# Tuning a minibinder against a bacterial DNA repair protein

The target is a bacterial methylated-DNA--protein-cysteine methyltransferase: MRAQAVLPSPVGPLTVVADDGVLVRLYLSPPGPEADLGARDDAALAAVTGQLGEYLAGAREAFDLPLRPLGSGFELAVWDELTRIPYGRTTTYGAVARAVGQPGGAQAVGLACGRNPLAIVVPCHRVVGADGGLVGFGGGLARKRFLLDLEQREDRLF

The starting binder has 70 residues: SDYKRLIEIAEKKLKGEKLTESEKEFLSDAAIFAFHNGQAEELVEEYEKKGFKNEDEFLDEFAKFLDKNQ

In silico complex, binder last:
């Protein structure tokens, strides 16, 4: 059945939700009362929180977890493409759009990235603007910079 | 700052001034990032209901969003 755990992290508490051991949701901020989290069960989520902890410590580059994100056909195609971006590498919203068969669809890719139910594990943070920089406003930029910097420990972005 | 530059470019767009390619790219990337970050929900709703004819129209609407939410 559905279970959840919370992992403290440098980017805030991460709430992870699994159905019968399959990861279905990761919240980057404490979820509201309407969220269907299931019962707290740290043991049931130990593989998820363990791998996330290793990744955030710089000791893991890839996740080996069963995932079941739910979304539209286009969203699923985008998220699948994101899983192919190697650790420490980036691509652009336009390149993802072309890869999923929708050239000119960078806006739709951006929206699909924002709807990513499994942030970090499905690495939407590895998608950047056309010039390779981080452009934007608000708090989401800081988290993206942290994750990209973590993956580039020996190499600087600037 | 990047935010000040963003607002200046958005104001140019709203005034009907022609943007350089660099300015267009900067504004476009910020708009896409706003979509990625769950910002600009009103613009997302408009985009999903009717779409936009082209990038120029999309950037017009994003510039309006920025002006409204300063």
């Amino acid at each position: 059945m559905r279970a959840q755990a919370v992992l403290p992290s440098p980017v805030g508490p991460l709430t992870v939700v699994a159905d019968d051991g399959v990861l279905v949701r990761l919240y980057l901020s404490p979820p509201g009362p309407e969220a269907d989290l299931g019962a707290r069960d740290d043991a049931a989520l130990a593989a998820v929180t363990g791998q996330l902890g290793e990744y955030l410590a710089g000791a893991r580059e890839a996740f080996d977890l069963p995932l079941r994100p739910l979304g539209s056909g286009f969203e699923l195609a985008v998220w699948d493409e994101l899983t192919r971006i190697p650790y420490g590498r980036t691509t652009t919203y336009g390149a993802v759009a072309r890869a999923v068969g929708q050239p000119g669809g960078a806006q739709a890719v951006g929206l699909a990235c924002g709807r990513n139910p499994l942030a970090i594990v499905v690495p939407c943070h590895r998608v950047v603007g056309a010039d390779g920089g981080l452009v934007g406003f608000g708090g989401g930029l800081a988290r993206k910079r942290f994750l990209l910097d973590l993956e580039q420990r020996e190499d600087r972005l600037f | 700052s990047d935010y000040k530059r963003l607002i200046e470019i958005a104001e140019k767009k709203l005034k009907g001034e022609k943007l350089t390619e660099s300015e267009k790219e900067f504004l476009s990337d910020a708009a896409i990032f706003a979509f990625h970050n769950g910002q600009a929900e009103e613009l997302v709703e408009e985009y999903e209901k009717k779409g936009f004819k082209n990038e120029d129209e999309f950037l017009d609407e994003f510039a309006k969003f920025l002006d409204k939410n300063q």

The target site includes Tyr93, a helical stretch from Ala106 to Arg115, a loop from Gly129 to Gly133, and the hydrophobic residues Leu134, Val135, Phe137 and Leu141. The binder's second helix makes most of the starting contacts. Below, residues numbered up to 70 are the binder's, and higher numbers are the target's.

All structures and outcomes here are computed predictions, not measurements. Each round makes one or two swaps in the baseline, the best design so far, and only an improvement is carried forward.

## Round 1

The swaps are Glu25 to Asp and Gln39 to Tyr. Glu25, in the second helix, touches Ala130 near the like-charged Asp131. Gln39, in the following loop, rests on Phe137 and hydrogen-bonds to its backbone. Carrying both swaps, the design is predicted to bind more weakly than the baseline.

Neither new residue keeps a steady contact, and the binder shifts. Either loss could be responsible.

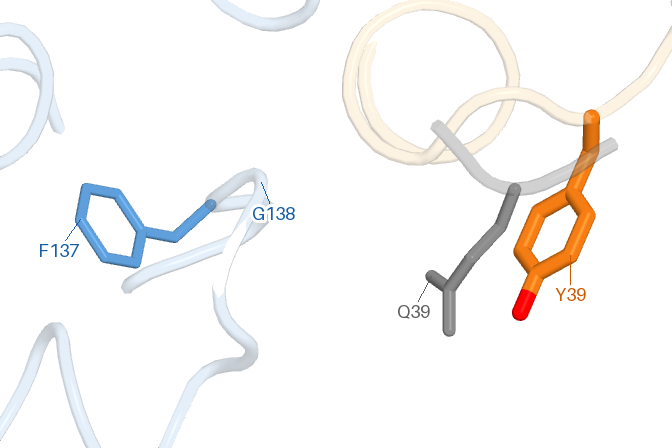
Gln39 to Tyr beside Phe137 and Gly138, with the old side chain gray, the new one orange and target residues blue. Throughout, dashed lines are the polar contacts of just the one model drawn; the description keeps to bonds found in a majority of the models.

## Round 2

Gln39 to Tyr now comes with Phe58 to Ser, replacing a fourth-helix ring that lies against Gln107. Judged against the baseline, the modelled hold is looser.

Tyr39 touches Phe137 without the backbone hydrogen bond, and Ser58 hydrogen-bonds to Gln107. That new bond may not repay what the two positions give up.

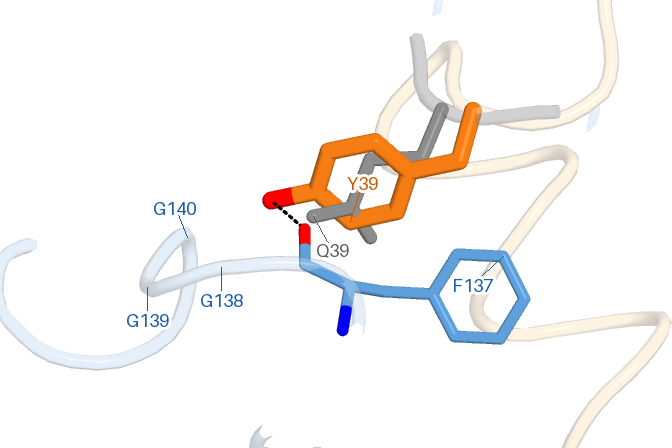
Gln39 to Tyr beside target Phe137 through Gly140.

## Round 3

This round tries Asp29 to Glu and Glu48 to Gln. Asp29, in the second helix, touches Gly129 and Val135 and hydrogen-bonds to the Ala130 backbone. Glu48, in the third, touches Leu111 and forms a salt bridge with Arg115. The variant is expected to associate far less readily.

No reliable bound arrangement emerges. Neutral glutamine cannot form the salt bridge, a plausible cost, but this round cannot separate the swaps.

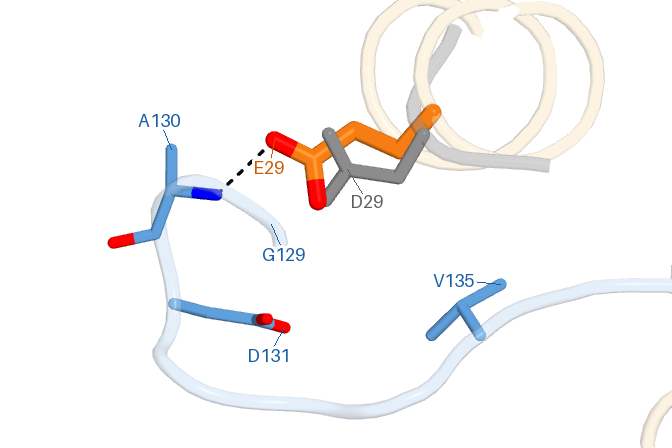
Asp29 to Glu beside target Gly129, Ala130, Asp131 and Val135.

## Round 4

Ile32 to Ala trims a second-helix side chain lying against Tyr93, Ala106 and Gln107. With alanine, the design is predicted to be a stronger binder, and it becomes the baseline.

Ala32 still touches Tyr93 and Ala106. The binder shifts, Asp29 gains a hydrogen bond to the Gly94 backbone, and Glu25 moves away from Asp131. The smaller side chain probably lets the helix seat better.

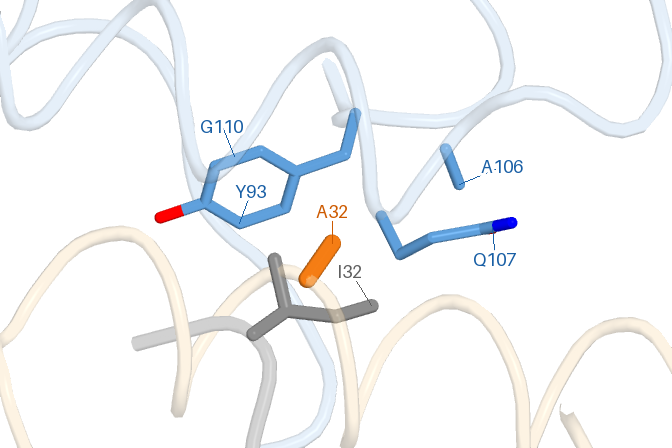
Ile32 to Ala beside target Tyr93, Ala106, Gln107 and Gly110.

## Round 5

Ala32 to Trp is paired with Leu66 to Phe. Ala32 sits against Tyr93 and Ala106, while Leu66, in the fourth helix, grazes Leu134. The computed hold is far looser.

The binder cannot be placed with confidence. Tryptophan probably crowds the target surface, though Phe66 may contribute.

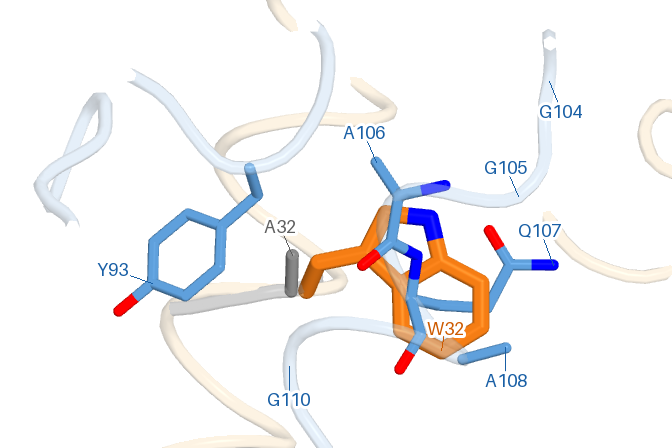
Ala32 to Trp, overlaid on the earlier design's pose, beside target Tyr93, Ala106, Gln107 and Gly110.

## Round 6

Phe26 to Ser and Phe35 to Ser remove two second-helix rings, the first touching Ala130 and the second Gln107 and Leu111. The variant is expected to associate about as readily as the baseline.

Ser26 has no steady contact, and Ser35 only brushes the target. Either the rings add little here, or gains elsewhere, including a Ser28 hydrogen bond to Gln107, compensate.

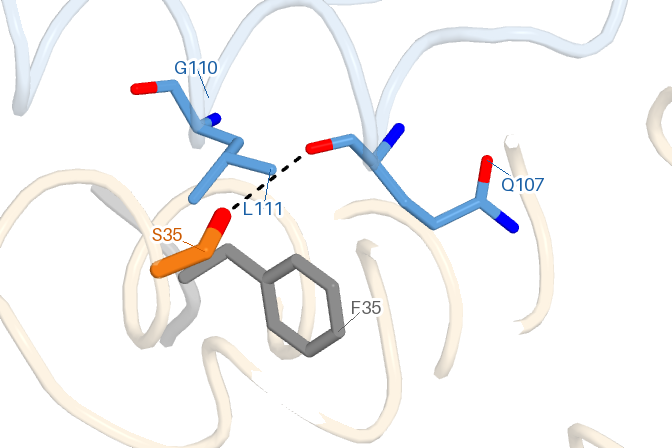
Phe35 to Ser beside target Gln107, Gly110 and Leu111.

## Round 7

Ser22 to Glu changes a second-helix residue with no lasting target contact. Carrying it, the binder is predicted to be about as strong as before.

Glu22 also finds no partner, which probably explains the indifference, although Asp29 loses its bond to Gly94.

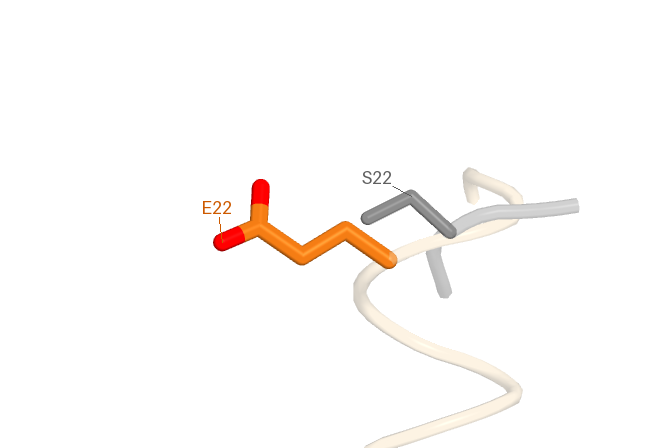
Ser22 to Glu, with no target residue near enough to draw.

## Round 8

Phe33 to Ala removes a second-helix ring that meets Tyr93, Asp131 and Leu141. The modelled hold is neither appreciably firmer nor looser.

Ala33 keeps only the Tyr93 contact, suggesting that the ring's other contacts add little in this baseline.

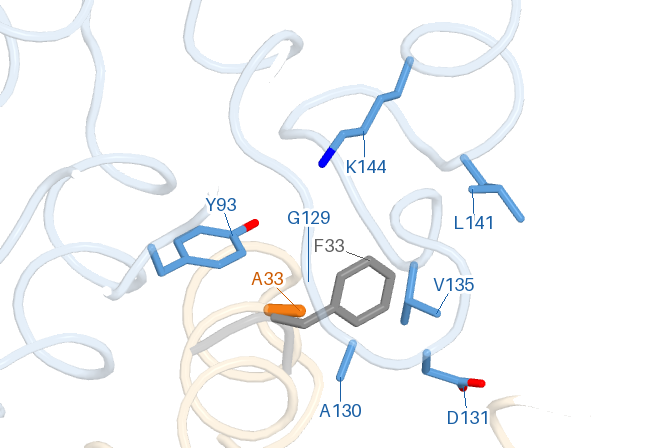
Phe33 to Ala beside target Tyr93, Asp131 and Leu141.

## Round 9

Phe35 to Tyr adds a hydroxyl to the ring lying on Gln107 and Leu111. The variant is expected to associate far less readily.

Tyr35 keeps those neighbors and adds Gly110, but Tyr47 leaves Gln107, Glu48 leaves Leu111, and Asp29 loses its Gly94 bond. The hydroxyl may be hard to accommodate against the target helix, disturbing the wider fit.

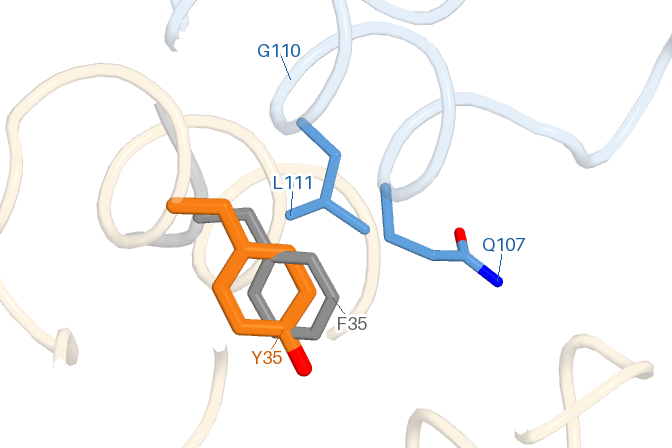
Phe35 to Tyr beside target Gln107, Gly110 and Leu111.

## Round 10

Phe33 to Tyr adds a hydroxyl to the ring touching Tyr93, Asp131 and Leu141. With this swap, predicted binding is essentially unchanged.

Tyr33 retains Tyr93 and Leu141 and trades Asp131 for Val135. This position seems to have room for the extra polar group.

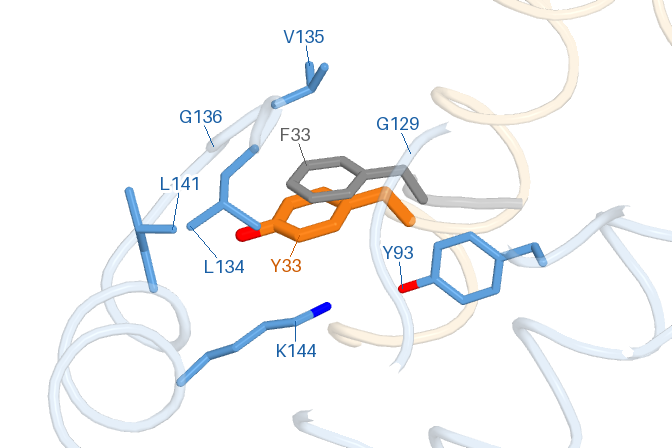
Phe33 to Tyr beside target Tyr93, Val135 and Leu141.

## Round 11

Ala32 to Tyr puts a ring where a methyl group meets Tyr93 and Ala106. Against the baseline, the computed hold is much looser.

Tyr32 also reaches Gln107, but hydrogen bonds disappear between Asp29 and Gly94 and between the backbones of His36 and Gly110. The bulk probably props the helix away from the target.

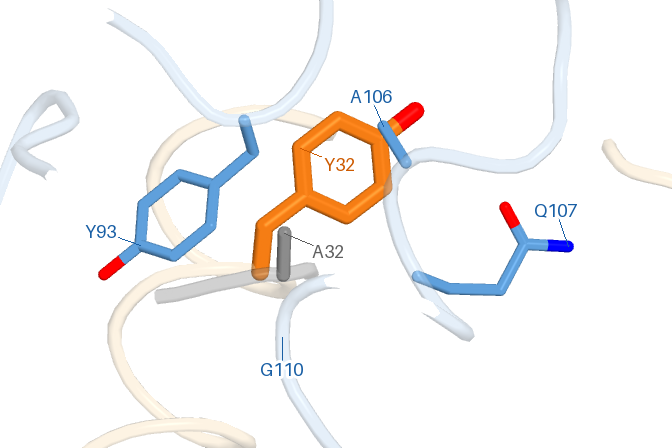
Ala32 to Tyr beside target Tyr93, Ala106, Gln107 and Gly110.

## Round 12

The swaps are Glu25 to Lys and Gln39 to Gly. In this baseline, Glu25 forms a salt bridge with Arg98, while Gln39 touches Leu134 and Phe137 and hydrogen-bonds to the Leu134 backbone. The variant is expected to associate less readily.

Lys25 merely grazes Ala130, and Gly39 makes no steady contact. Losing the salt bridge, the loop contacts or both could explain this.

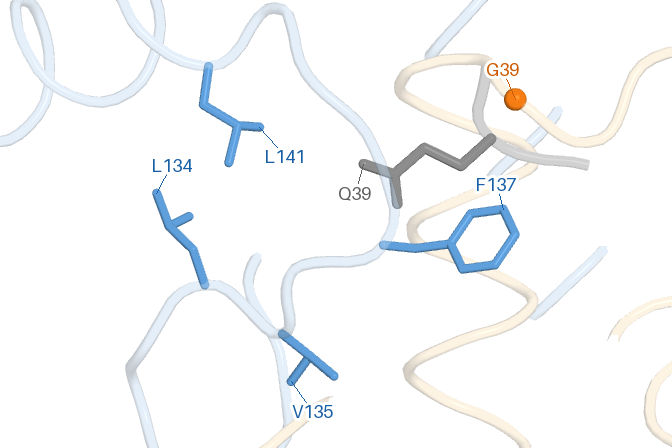
Gln39 to Gly beside target Leu134, Val135, Phe137 and Leu141.

## Round 13

Phe33 to Tyr returns with Phe35 to Pro. The first ring touches Tyr93, Asp131 and Leu141, and the second Gln107 and Leu111. Carrying both swaps, the binder is predicted to be weaker.

Tyr33 reaches Leu134 and Lys144, Pro35 meets Gly110 and Leu111, and the binder shifts, losing the Glu48 salt bridge. Since Tyr33 alone is tolerated, suspicion falls on proline, which tends to distort helices.

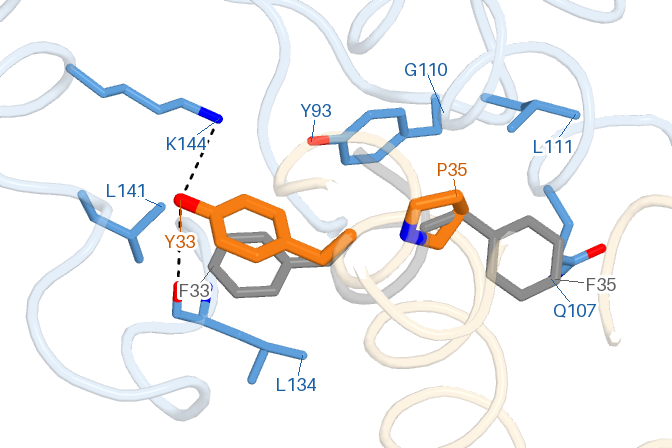
Phe33 to Tyr and Phe35 to Pro beside target Tyr93, Gln107, Leu111 and Leu141.

## Round 14

Gln39 to Pro comes with Tyr47 to Trp. Gln39 bonds to the Leu134 backbone, and Tyr47, in the third helix, lies on Gln107 and Leu111. The modelled hold is far looser.

Pro39 touches Phe137 and Gly138 but makes no hydrogen bond, while Trp47 has no stable contact. Both swaps remove interactions, so either could matter.

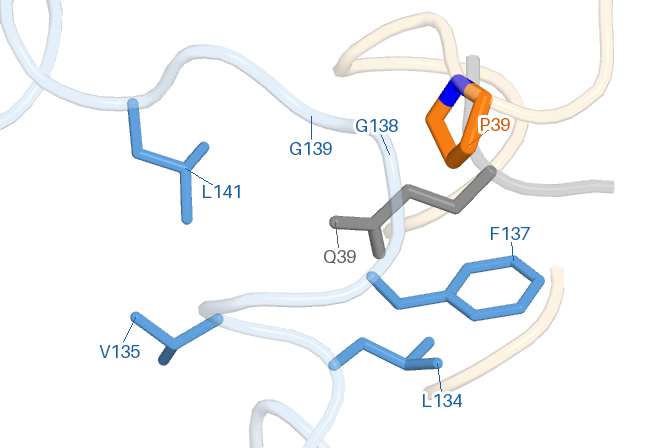
Gln39 to Pro beside target Leu134, Phe137 and Gly138.

## Round 15

Glu48 to Arg reverses the charge of the residue touching Leu111 and paired with Arg115. The variant is expected to associate less readily.

Arg48 now places a positive charge near Arg115. Trading attraction for repulsion is the likely cause.

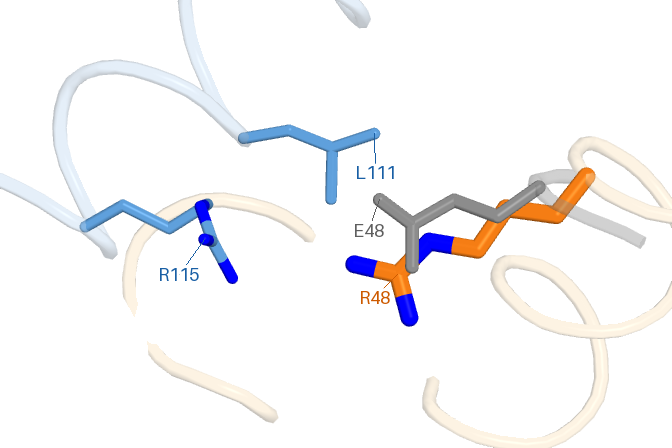
Glu48 to Arg beside target Leu111 and Arg115.

## Round 16

Asp29 to Glu is paired with Phe58 to Leu. Asp29 hydrogen-bonds to the Gly94 backbone, and Phe58 touches Gln107. With these swaps, the binder is predicted to be stronger, and both join Ala32 in the baseline.

Glu29 bonds to the backbones of both Tyr93 and Gly94 and nestles among Thr92, Tyr93, Gly129 and Ala130. Leu58 keeps the Gln107 contact, and Ser28 gains hydrogen bonds to that residue. Glutamate's longer reach is an attractive explanation, but neither swap is tested alone. Glu29 also appears in round 3, alongside Ile32 and Gln48, so context probably matters.

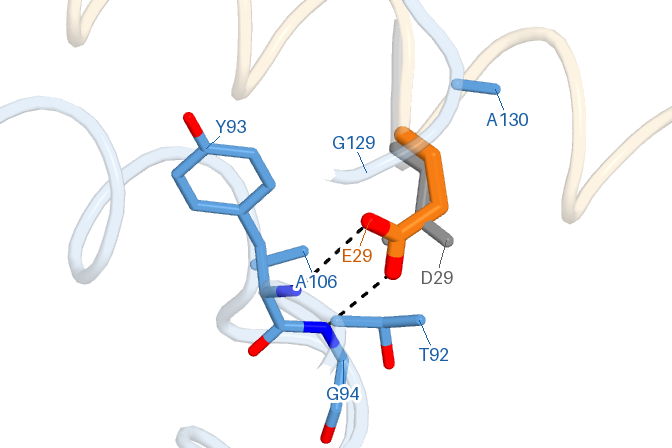
Asp29 to Glu beside target Thr92, Tyr93, Gly94, Gly129 and Ala130.

## Round 17

Phe33 to Val replaces a ring now touching Tyr93, Leu134 and Leu141. Judged against the new baseline, the computed hold is looser.

Val33 no longer reaches Leu141, and Ser28 loses its bonds to Gln107. Alanine is tolerated in round 8, so size alone is an unlikely explanation. Valine's branching suits helices poorly, or the ring may matter more in this baseline.

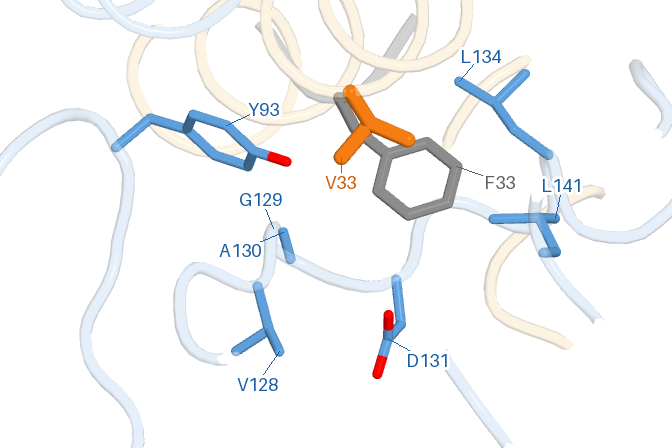
Phe33 to Val beside target Tyr93, Leu134 and Leu141.

## Round 18

Ala32 to Ile restores the starting residue where alanine now meets Tyr93, Ala106 and Gln107. The variant is expected to associate far less readily.

Ile32 touches the same residues, but Glu29 loses its Thr92 contact and its bond to the Tyr93 backbone. Again, bulk here seems to compromise neighboring interactions.

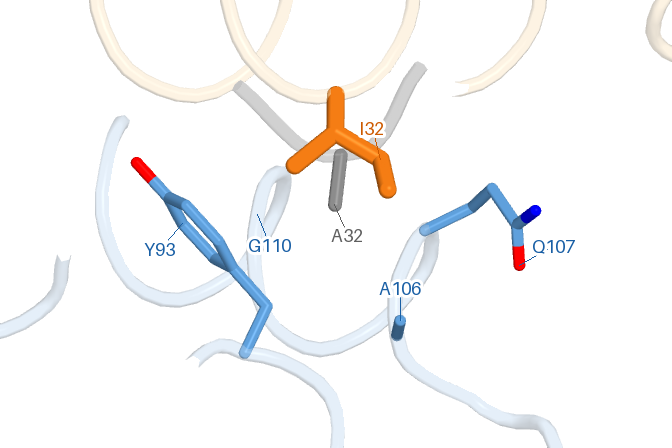
Ala32 to Ile beside target Tyr93, Ala106, Gln107 and Gly110.

## Round 19

The swaps are Glu29 to Gln and Phe35 to Ala. Glu29 bonds to the Tyr93 and Gly94 backbones, while Phe35 covers Gln107, Gly110 and Leu111. Carrying both, the binder is predicted to be weaker.

Gln29 keeps the Tyr93 bond but not the Gly94 bond, and Ala35 loses Gln107. An amide is a poorer partner than a carboxylate for two backbone NH groups, which may contribute, but the lost ring could too.

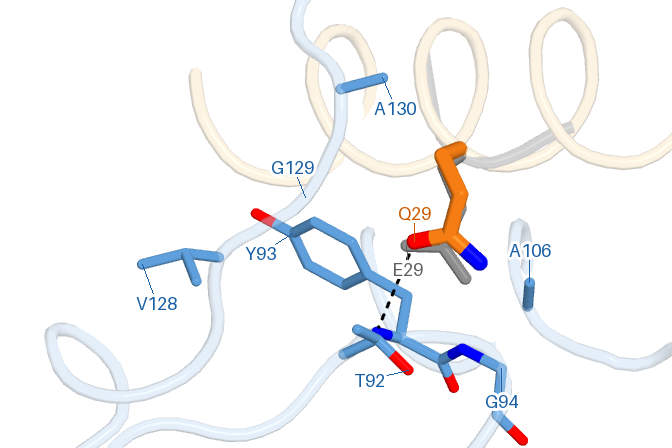
Glu29 to Gln beside target Thr92, Tyr93, Gly94 and Ala130.

## The resulting design

The best design comes from round 16 and carries Asp29 to Glu, Ile32 to Ala and Phe58 to Leu. It is predicted to bind far better than the start, with a confidently modelled interface.

Its sequence is: SDYKRLIEIAEKKLKGEKLTESEKEFLSEAAAFAFHNGQAEELVEEYEKKGFKNEDELLDEFAKFLDKNQ

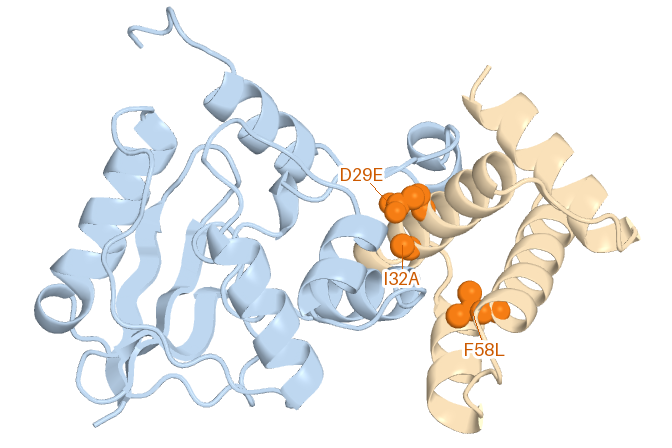
The final complex, with the target pale blue, the binder pale orange and side chains that differ from the start as orange spheres.

## What this target wants

The predictions favor a closely seated second helix. The clearest preference is for a small residue at binder position 32, facing Tyr93 and Ala106: alanine beats both isoleucine and tyrosine. Alongside Ala32 and Leu58, they favor glutamate at 29, reaching the Tyr93 and Gly94 backbones. Position 48 is best left acidic, opposite Arg115.

Phenylalanine suits 33 and 35, although neither ring is always needed. Gln39 is worth keeping, since every variant replacing it fares worse, though always with a second swap. His36 hydrogen-bonds to Tyr93 and touches Cys113 and Cys124, but its importance is untested.

The predictions argue against bulk at 32, valine at 33, tyrosine and probably proline at 35, and positive charge at 48. They also favor watching the whole interface, since a side chain can gain a contact of its own while its neighbors lose theirs.